# Fitting a helical minibinder to the phenylalanine–tRNA ligase beta subunit

A surface that mixes hydrocarbon with charge poses a chemical problem. Covering its nonpolar side chains releases water, but any polar group buried along the way needs a new partner. The site on this target, the phenylalanine–tRNA ligase beta subunit of a Verrucomicrobiota bacterium, combined aromatic and aliphatic residues with acids, bases and exposed backbone.

Target sequence, possibly a single domain: MAVLKQTSPTQVPAAPKESPATFREVGKFPAISRDIAMIVAEDLTHERIWDVIWHPTEPLLERVDFFDLFAGTEIREGKKSLAYRLTYRDRSRTLTSEEVNAAHAKIRERLRSDLCAELRE

Starting minibinder, 71 residues: SRRERLRRAFEELAEIARSVAEHQPPERLKRAVRRFFARMMEEAKKEGDEELEKEIRELYRRLLEELARAA

All structures and binding outcomes here were computational estimates, and none was measured.

The binder initially met the target through its first two helices and the loop between them. Each trial made two changes to the parent sequence, the best design up to that point, so neither change could be judged alone.

## Trial 1: A32M and R35N

A32M with R35N scored below the parent sequence. In the second helix, Met32 extended the alanine's contact with target Phe66 to Phe67. However, Arg35 had formed a salt bridge with target Asp68 and a hydrogen bond to the Phe67 backbone, and the shorter, neutral asparagine kept neither. That loss probably outweighed the added packing.

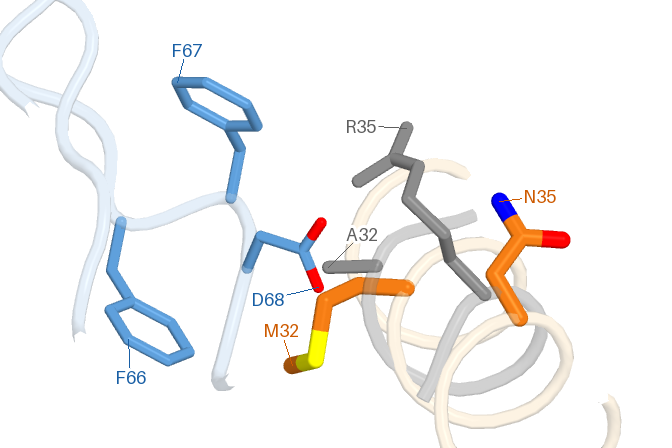
A32M and R35N beside target Phe66, Phe67 and Asp68, with old side chains gray, new ones orange and target residues blue. These views use one predicted model apiece and draw its polar contacts as dashes; the text counts only contacts that most of the models share.

## Trial 2: L13I and R39E

L13I and R39E made a far poorer predicted binder, with no reliable pose. Binder Leu13 had rested against target Phe66 and Leu69, while Arg39 had paired with Asp68 and hydrogen-bonded to the Leu69 backbone. Placing glutamate beside an aspartate plausibly turned attraction into repulsion.

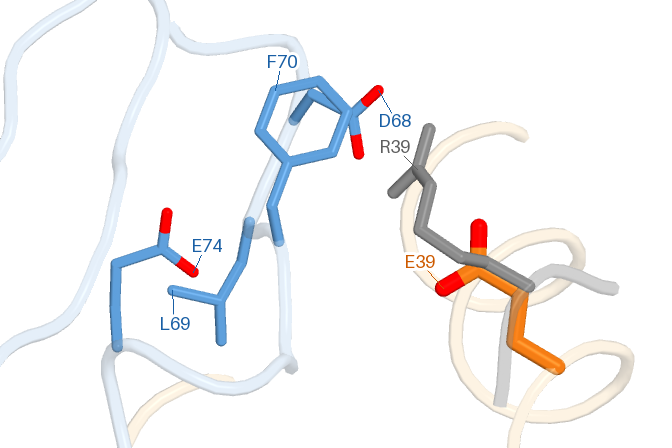
R39E with target Asp68, Leu69, Phe70 and Glu74.

## Trial 3: I16T and H23L

Predicted affinity decreased sharply with I16T and H23L, and the complex could not be modelled confidently. Binder Ile16 had packed against target His46 and Phe66, whereas His23 only grazed Arg63. A smaller, polar threonine may have covered those rings poorly.

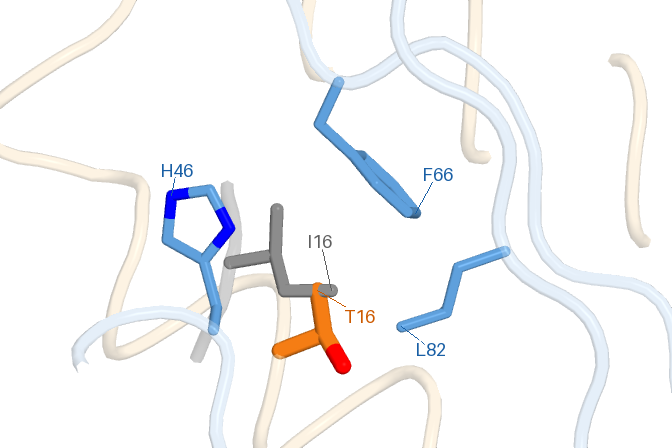
I16T with target His46, Phe66 and Leu82.

## Trial 4: F36R and E43Q

F36R with E43Q was inferior by the score. Binder Arg36 retained the phenylalanine's contact with target Leu69, hydrogen-bonded to its backbone and gained a salt bridge to Glu74. Gln43 lost the glutamate's hold on the target's Gly72–Thr73 loop. That loss or the missing aromatic ring could have been responsible.

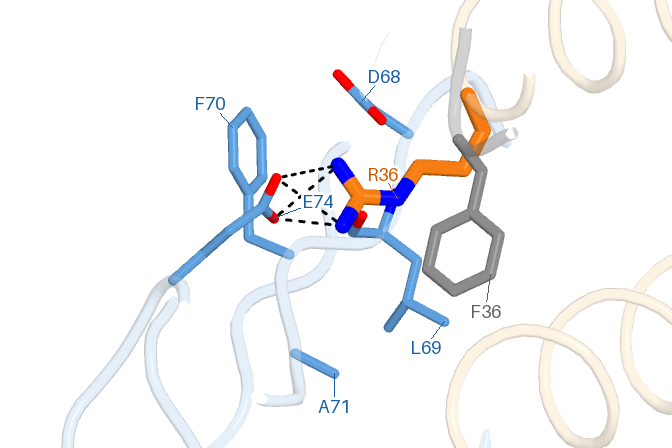
F36R with target Asp68, Leu69, Phe70, Ala71 and Glu74.

## Trial 5: R5W and P25Y

R5W and P25Y were expected to hurt badly, and no dependable pose emerged. Binder Arg5 had hydrogen-bonded to the backbone of target Lys79, and Pro25, in the connecting loop, had touched Arg63. The bulky rings may have fitted poorly, or the loop may have needed proline's rigidity.

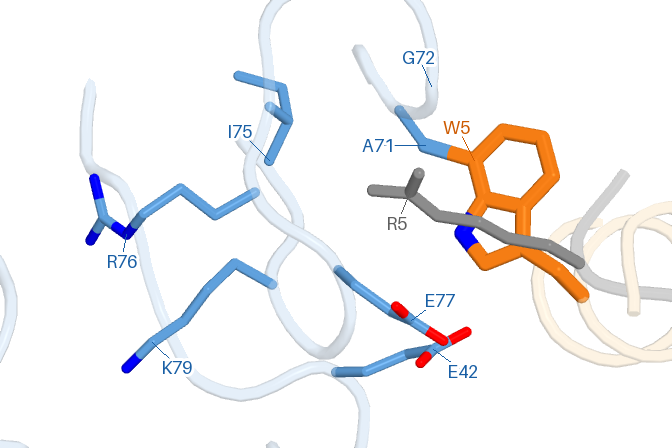
R5W near target Glu42, Ala71, Gly72 and Lys79.

## Trial 6: R5N and E22R

Predicted affinity increased with R5N and E22R, and both were carried forward. Binder Asn5 gave up the Lys79 backbone bond and lay against target Arg76. Where Glu22 had lacked a stable partner, Arg22 formed a salt bridge with target Glu47, a plausible benefit of reversing the charge. The pose also shifted, bringing binder Ser19 to Glu47 and Val20 to His46 while loosening Glu43 from the target loop.

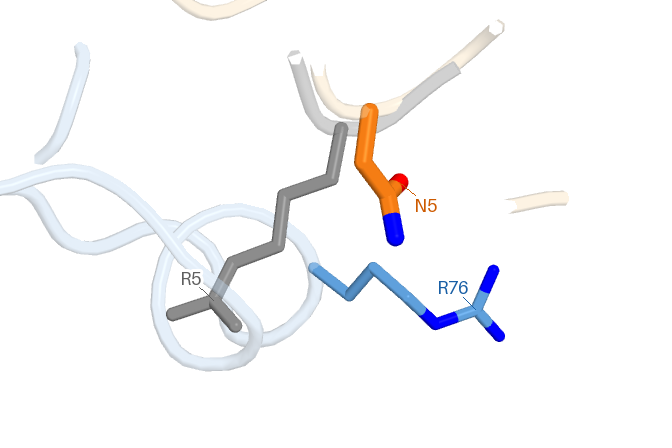
R5N beside target Arg76, with the old binder superimposed on the new pose.

## Trial 7: A9G and I16M

A9G with I16M scored above the parent sequence and replaced it. Binder position 9 only brushed target Leu69 and Ala71 with either residue. Met16 kept the isoleucine's Phe66 contact and exchanged Leu69 for His46 and Leu82. A long, flexible, nonpolar chain seemed to suit this patch, consistent with the earlier setback involving threonine.

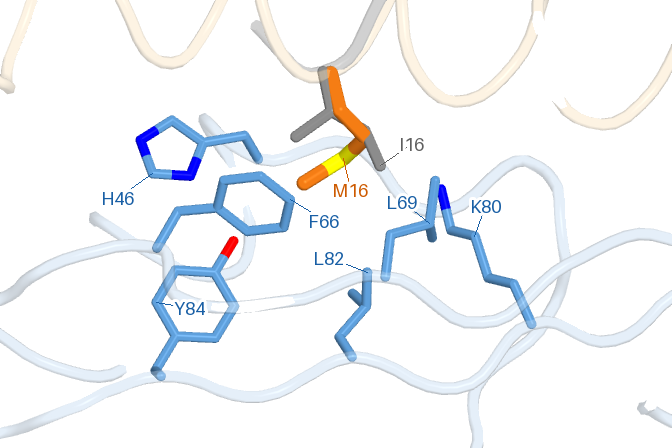
I16M among target His46, Phe66, Leu69 and Leu82.

## Trial 8: E12I and E43Q

E12I and E43Q produced a better predicted binder, which became the parent sequence. Binder Glu12 had paired with target Lys80 but also sat near the like-charged Glu42. Ile12 packed against Glu42 and Leu69, so relief from repulsion may have repaid the lost salt bridge. Position 43 had no persistent contact before or after.

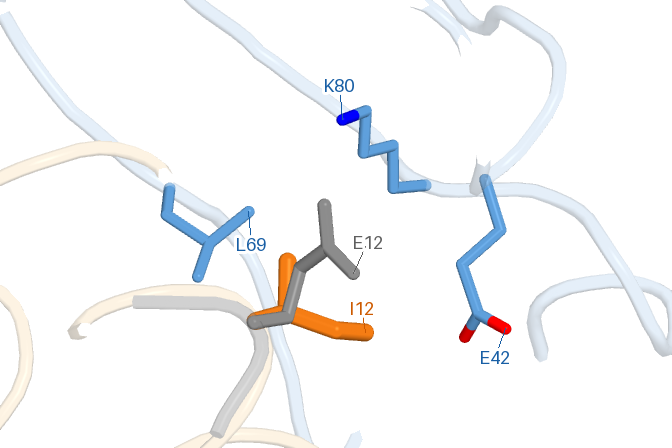
E12I with target Glu42, Leu69 and Lys80.

## Trial 9: N5R and F36R

N5R with F36R was greatly inferior by the score. Unlike the unengaged asparagine, binder Arg5 hydrogen-bonded to the backbone of target Gly72 and Ile75. Arg36 bonded to the Ala71 backbone and paired with Glu74, but surrendered the phenylalanine's packing on Leu69 and Ala71. The new polar contacts apparently could not replace that nonpolar cover.

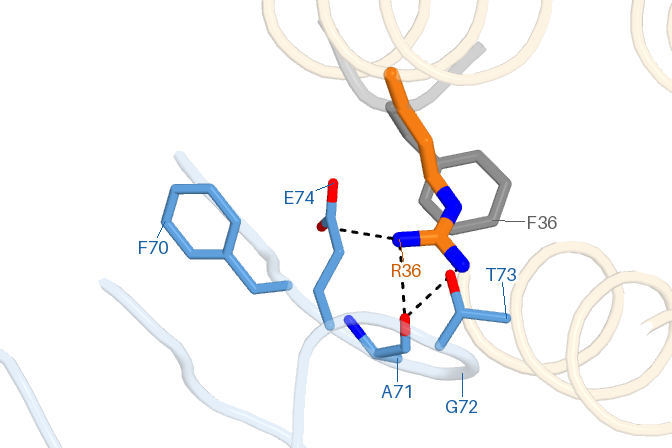
F36R along target Phe70 to Glu74, with the old binder overlaid on the new pose.

## Trial 10: R28Q and A32I

R28Q and A32I were expected to help, and both were kept. Binder Arg28 had paired with target Asp65 while lying close to the positive Arg63. Neutral Gln28 hardly touched either, giving up attraction and repulsion together. Ile32 contacted Phe66 and Phe67, as alanine had in this parent, perhaps filling the space more fully. Binder Met16 also regained Leu69, and Arg35 paired with Asp68 again.

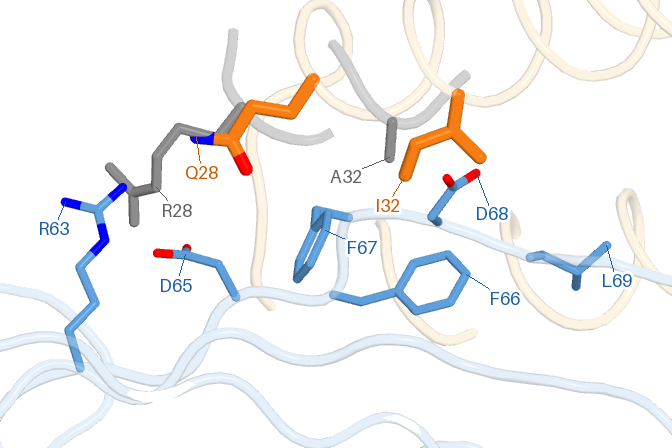
A32I and R28Q with target Arg63, Asp65, Phe66 and Phe67.

## Trial 11: R2E and V20I

R2E with V20I scored far below the parent sequence. Binder Glu2 lost only a glancing contact with target Thr73, and Ile20 met His46 and Phe66 just as valine had. Binder Met16 slipped off Leu69, which might have reflected crowding, but the contacts did not explain so large a drop.

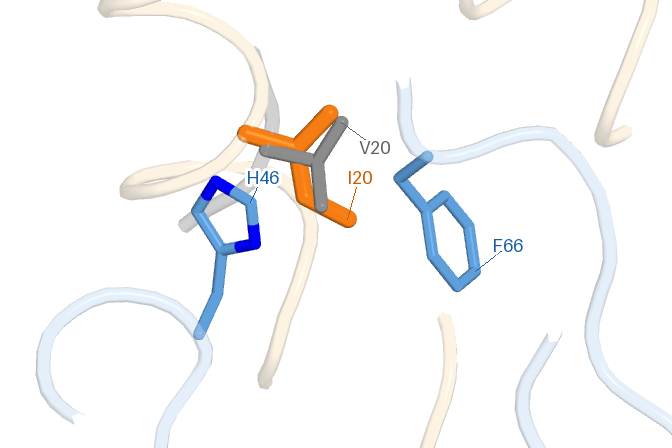
V20I against target His46 and Phe66.

## Trial 12: N5R and R31P

N5R and R31P left predicted affinity essentially unchanged, so the parent sequence stayed. Binder Arg5 kept the asparagine's contact with target Thr73 and added backbone hydrogen bonds to Gly72 and Ile75. Position 31 remained unengaged, though proline can strain a helix and might have masked a gain. This tolerance of Arg5 cast suspicion on F36R in trial 9.

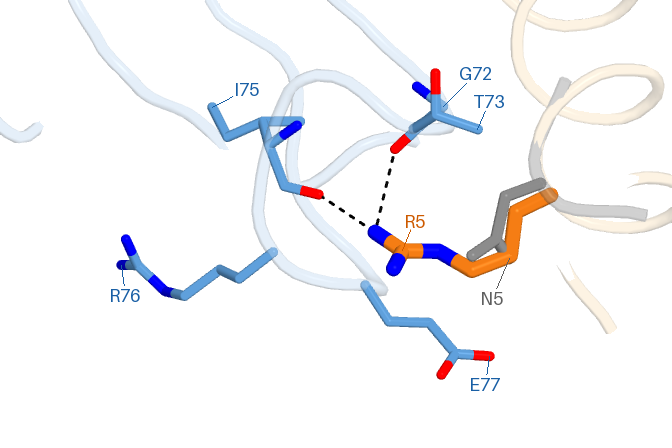
N5R with target Gly72, Thr73, Ile75, Arg76 and Glu77.

## Trial 13: E4A and F36R

Predicted affinity fell steeply with E4A and F36R. Binder position 4 had no lasting contact in either form. Arg36 again traded packing on target Leu69 and Ala71 for polar bonds to Ala71 and Glu74, while its neighbours Arg35 and Arg39 lost their backbone hydrogen bonds. The ring probably helped seat the second helix.

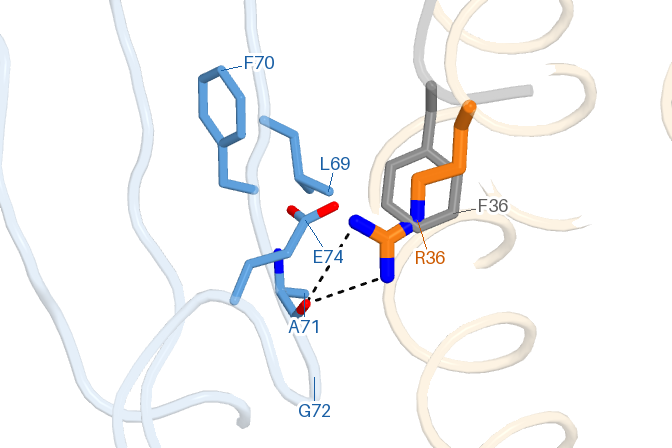
F36R near target Leu69, Ala71 and Glu74.

## Trial 14: R8K and F36Y

R8K with F36Y was a poorer predicted binder. In the first helix, Lys8 preserved the arginine's salt bridge with target Glu42. Tyr36 still packed on Leu69 but no longer on Ala71, suggesting that even an added hydroxyl could disturb the fit here.

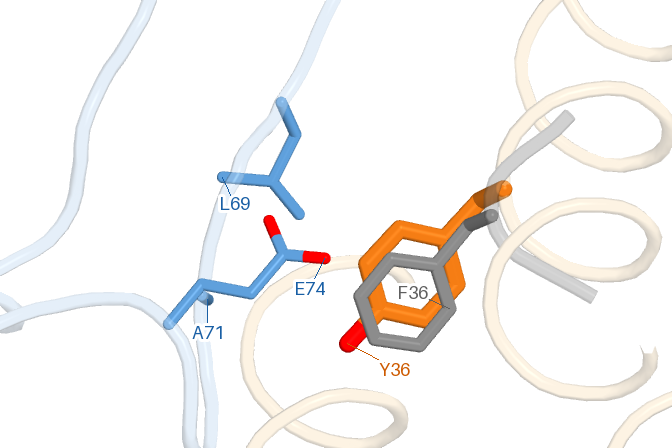
F36Y with target Leu69, Ala71 and Glu74.

## Trial 15: I12F and H23R

I12F and H23R were markedly inferior by the score. Binder Ile12 had touched target Glu42, Ala71 and Lys80. In a shifted pose, Phe12 kept Lys80 and reached Thr45, His46, Phe66 and Leu82, while binder Met16 lost Leu69 and Leu82. The ring may have intruded on methionine's space. Arg23 stayed against target Trp50 but lacked the histidine's hydrogen bond to His46.

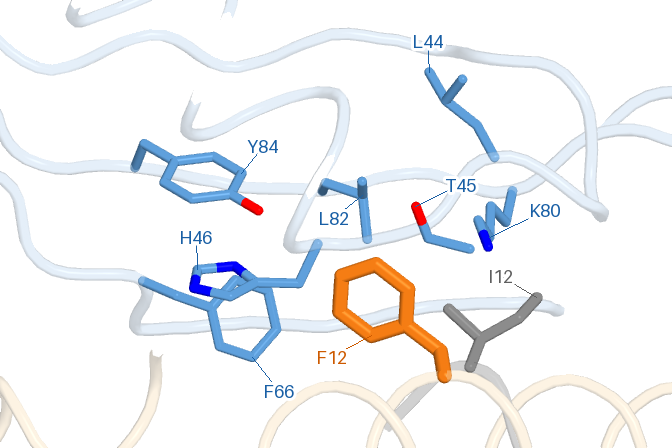
I12F among target Thr45, His46, Phe66, Lys80 and Leu82, with the old binder superimposed on the new pose.

## Trial 16: G9V and R35V

G9V and R35V were expected to hurt. Binder Val9 packed against target Ala71, which glycine had only skimmed. Val35 could offer neither the Asp68 salt bridge nor the Phe67 backbone bond, echoing asparagine in trial 1 and suggesting that arginine's reach and charge mattered.

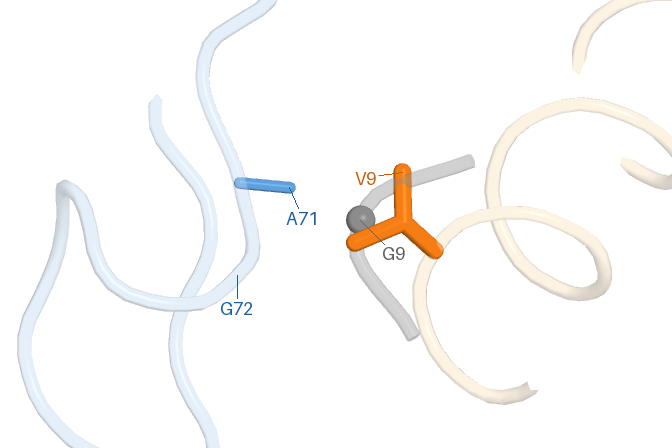
G9V beside target Ala71 and Gly72.

## Trial 17: Q28E and L29E

Q28E with L29E gave a much poorer predicted binder. Gln28 had been marginal to target Arg63 and Asp65, and neither Leu29 nor the new glutamates held a stable target contact. Repulsion from Asp65 or disrupted packing within the binder was possible, but the contacts left the cause unclear.

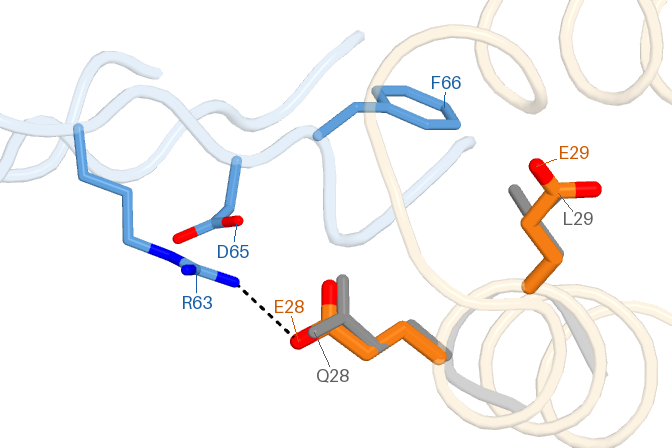
Q28E and L29E near target Arg63, Asp65 and Phe66.

## Trial 18: S19A and V20S

S19A with V20S scored below the parent sequence. Binder Ala19 still touched target His46, and Ser20 still met His46 and Phe66, but Met16 lost Leu69. Serine presumably covered the rings less well than valine. Together with trial 11, this hinted at a narrow preference for size and polarity at position 20.

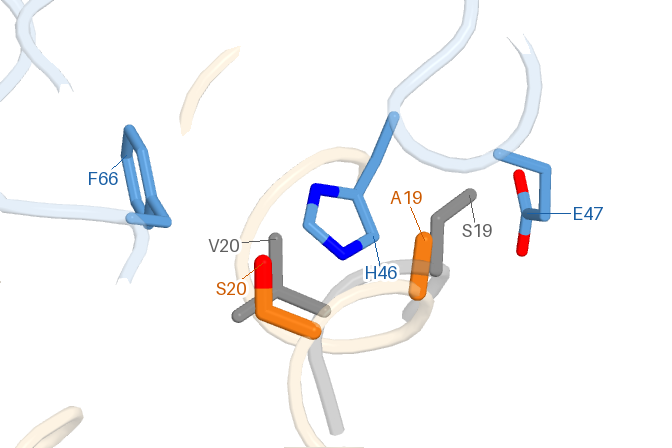
V20S and S19A with target His46, Glu47 and Phe66.

## The resulting design

The best design came from trial 10 and carried R5N, A9G, E12I, I16M, E22R, R28Q, A32I and E43Q. It scored far above the starting sequence, and its interface was predicted with confidence.

Final sequence: SRRENLRRGFEILAEMARSVARHQPPEQLKRIVRRFFARMMEQAKKEGDEELEKEIRELYRRLLEELARAA

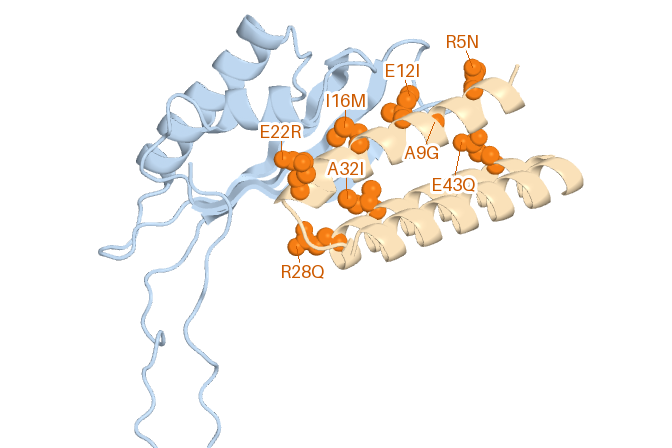
The final complex, with the target pale blue, the binder pale orange and side chains that differ from the start as orange spheres.

## What this target wants from a binder

The predictions favored closely fitted nonpolar side chains over target His46, Phe66, Phe67, Leu69, Ala71 and Leu82. Binder Ile12, Leu13, Met16, Val20, Ile32 and Phe36 supplied this cover, with a flexible chain at 16, a compact one at 20 and a nonpolar ring at 36.

Around that core, the models favored positive charges facing target acids: Arg8 at Glu42, Arg22 at Glu47, Arg35 at Asp68, and Arg39 at Asp68 and Glu74. Arg35, Arg39 and Gln24 also hydrogen-bonded to the target's strand backbone, while His23 engaged His46 and Trp50. Neutral residues were preferred at 12 and 28, where the target presented both charges together.

With the caveat that all changes came in pairs, the predictions argued against polar groups at 16, 20 or 36, extra bulk at 12 or 20, short side chains at 35, and acids at 28, 29 or 39. Added salt bridges and hydrogen bonds were not expected to help when they came at the expense of nonpolar fit.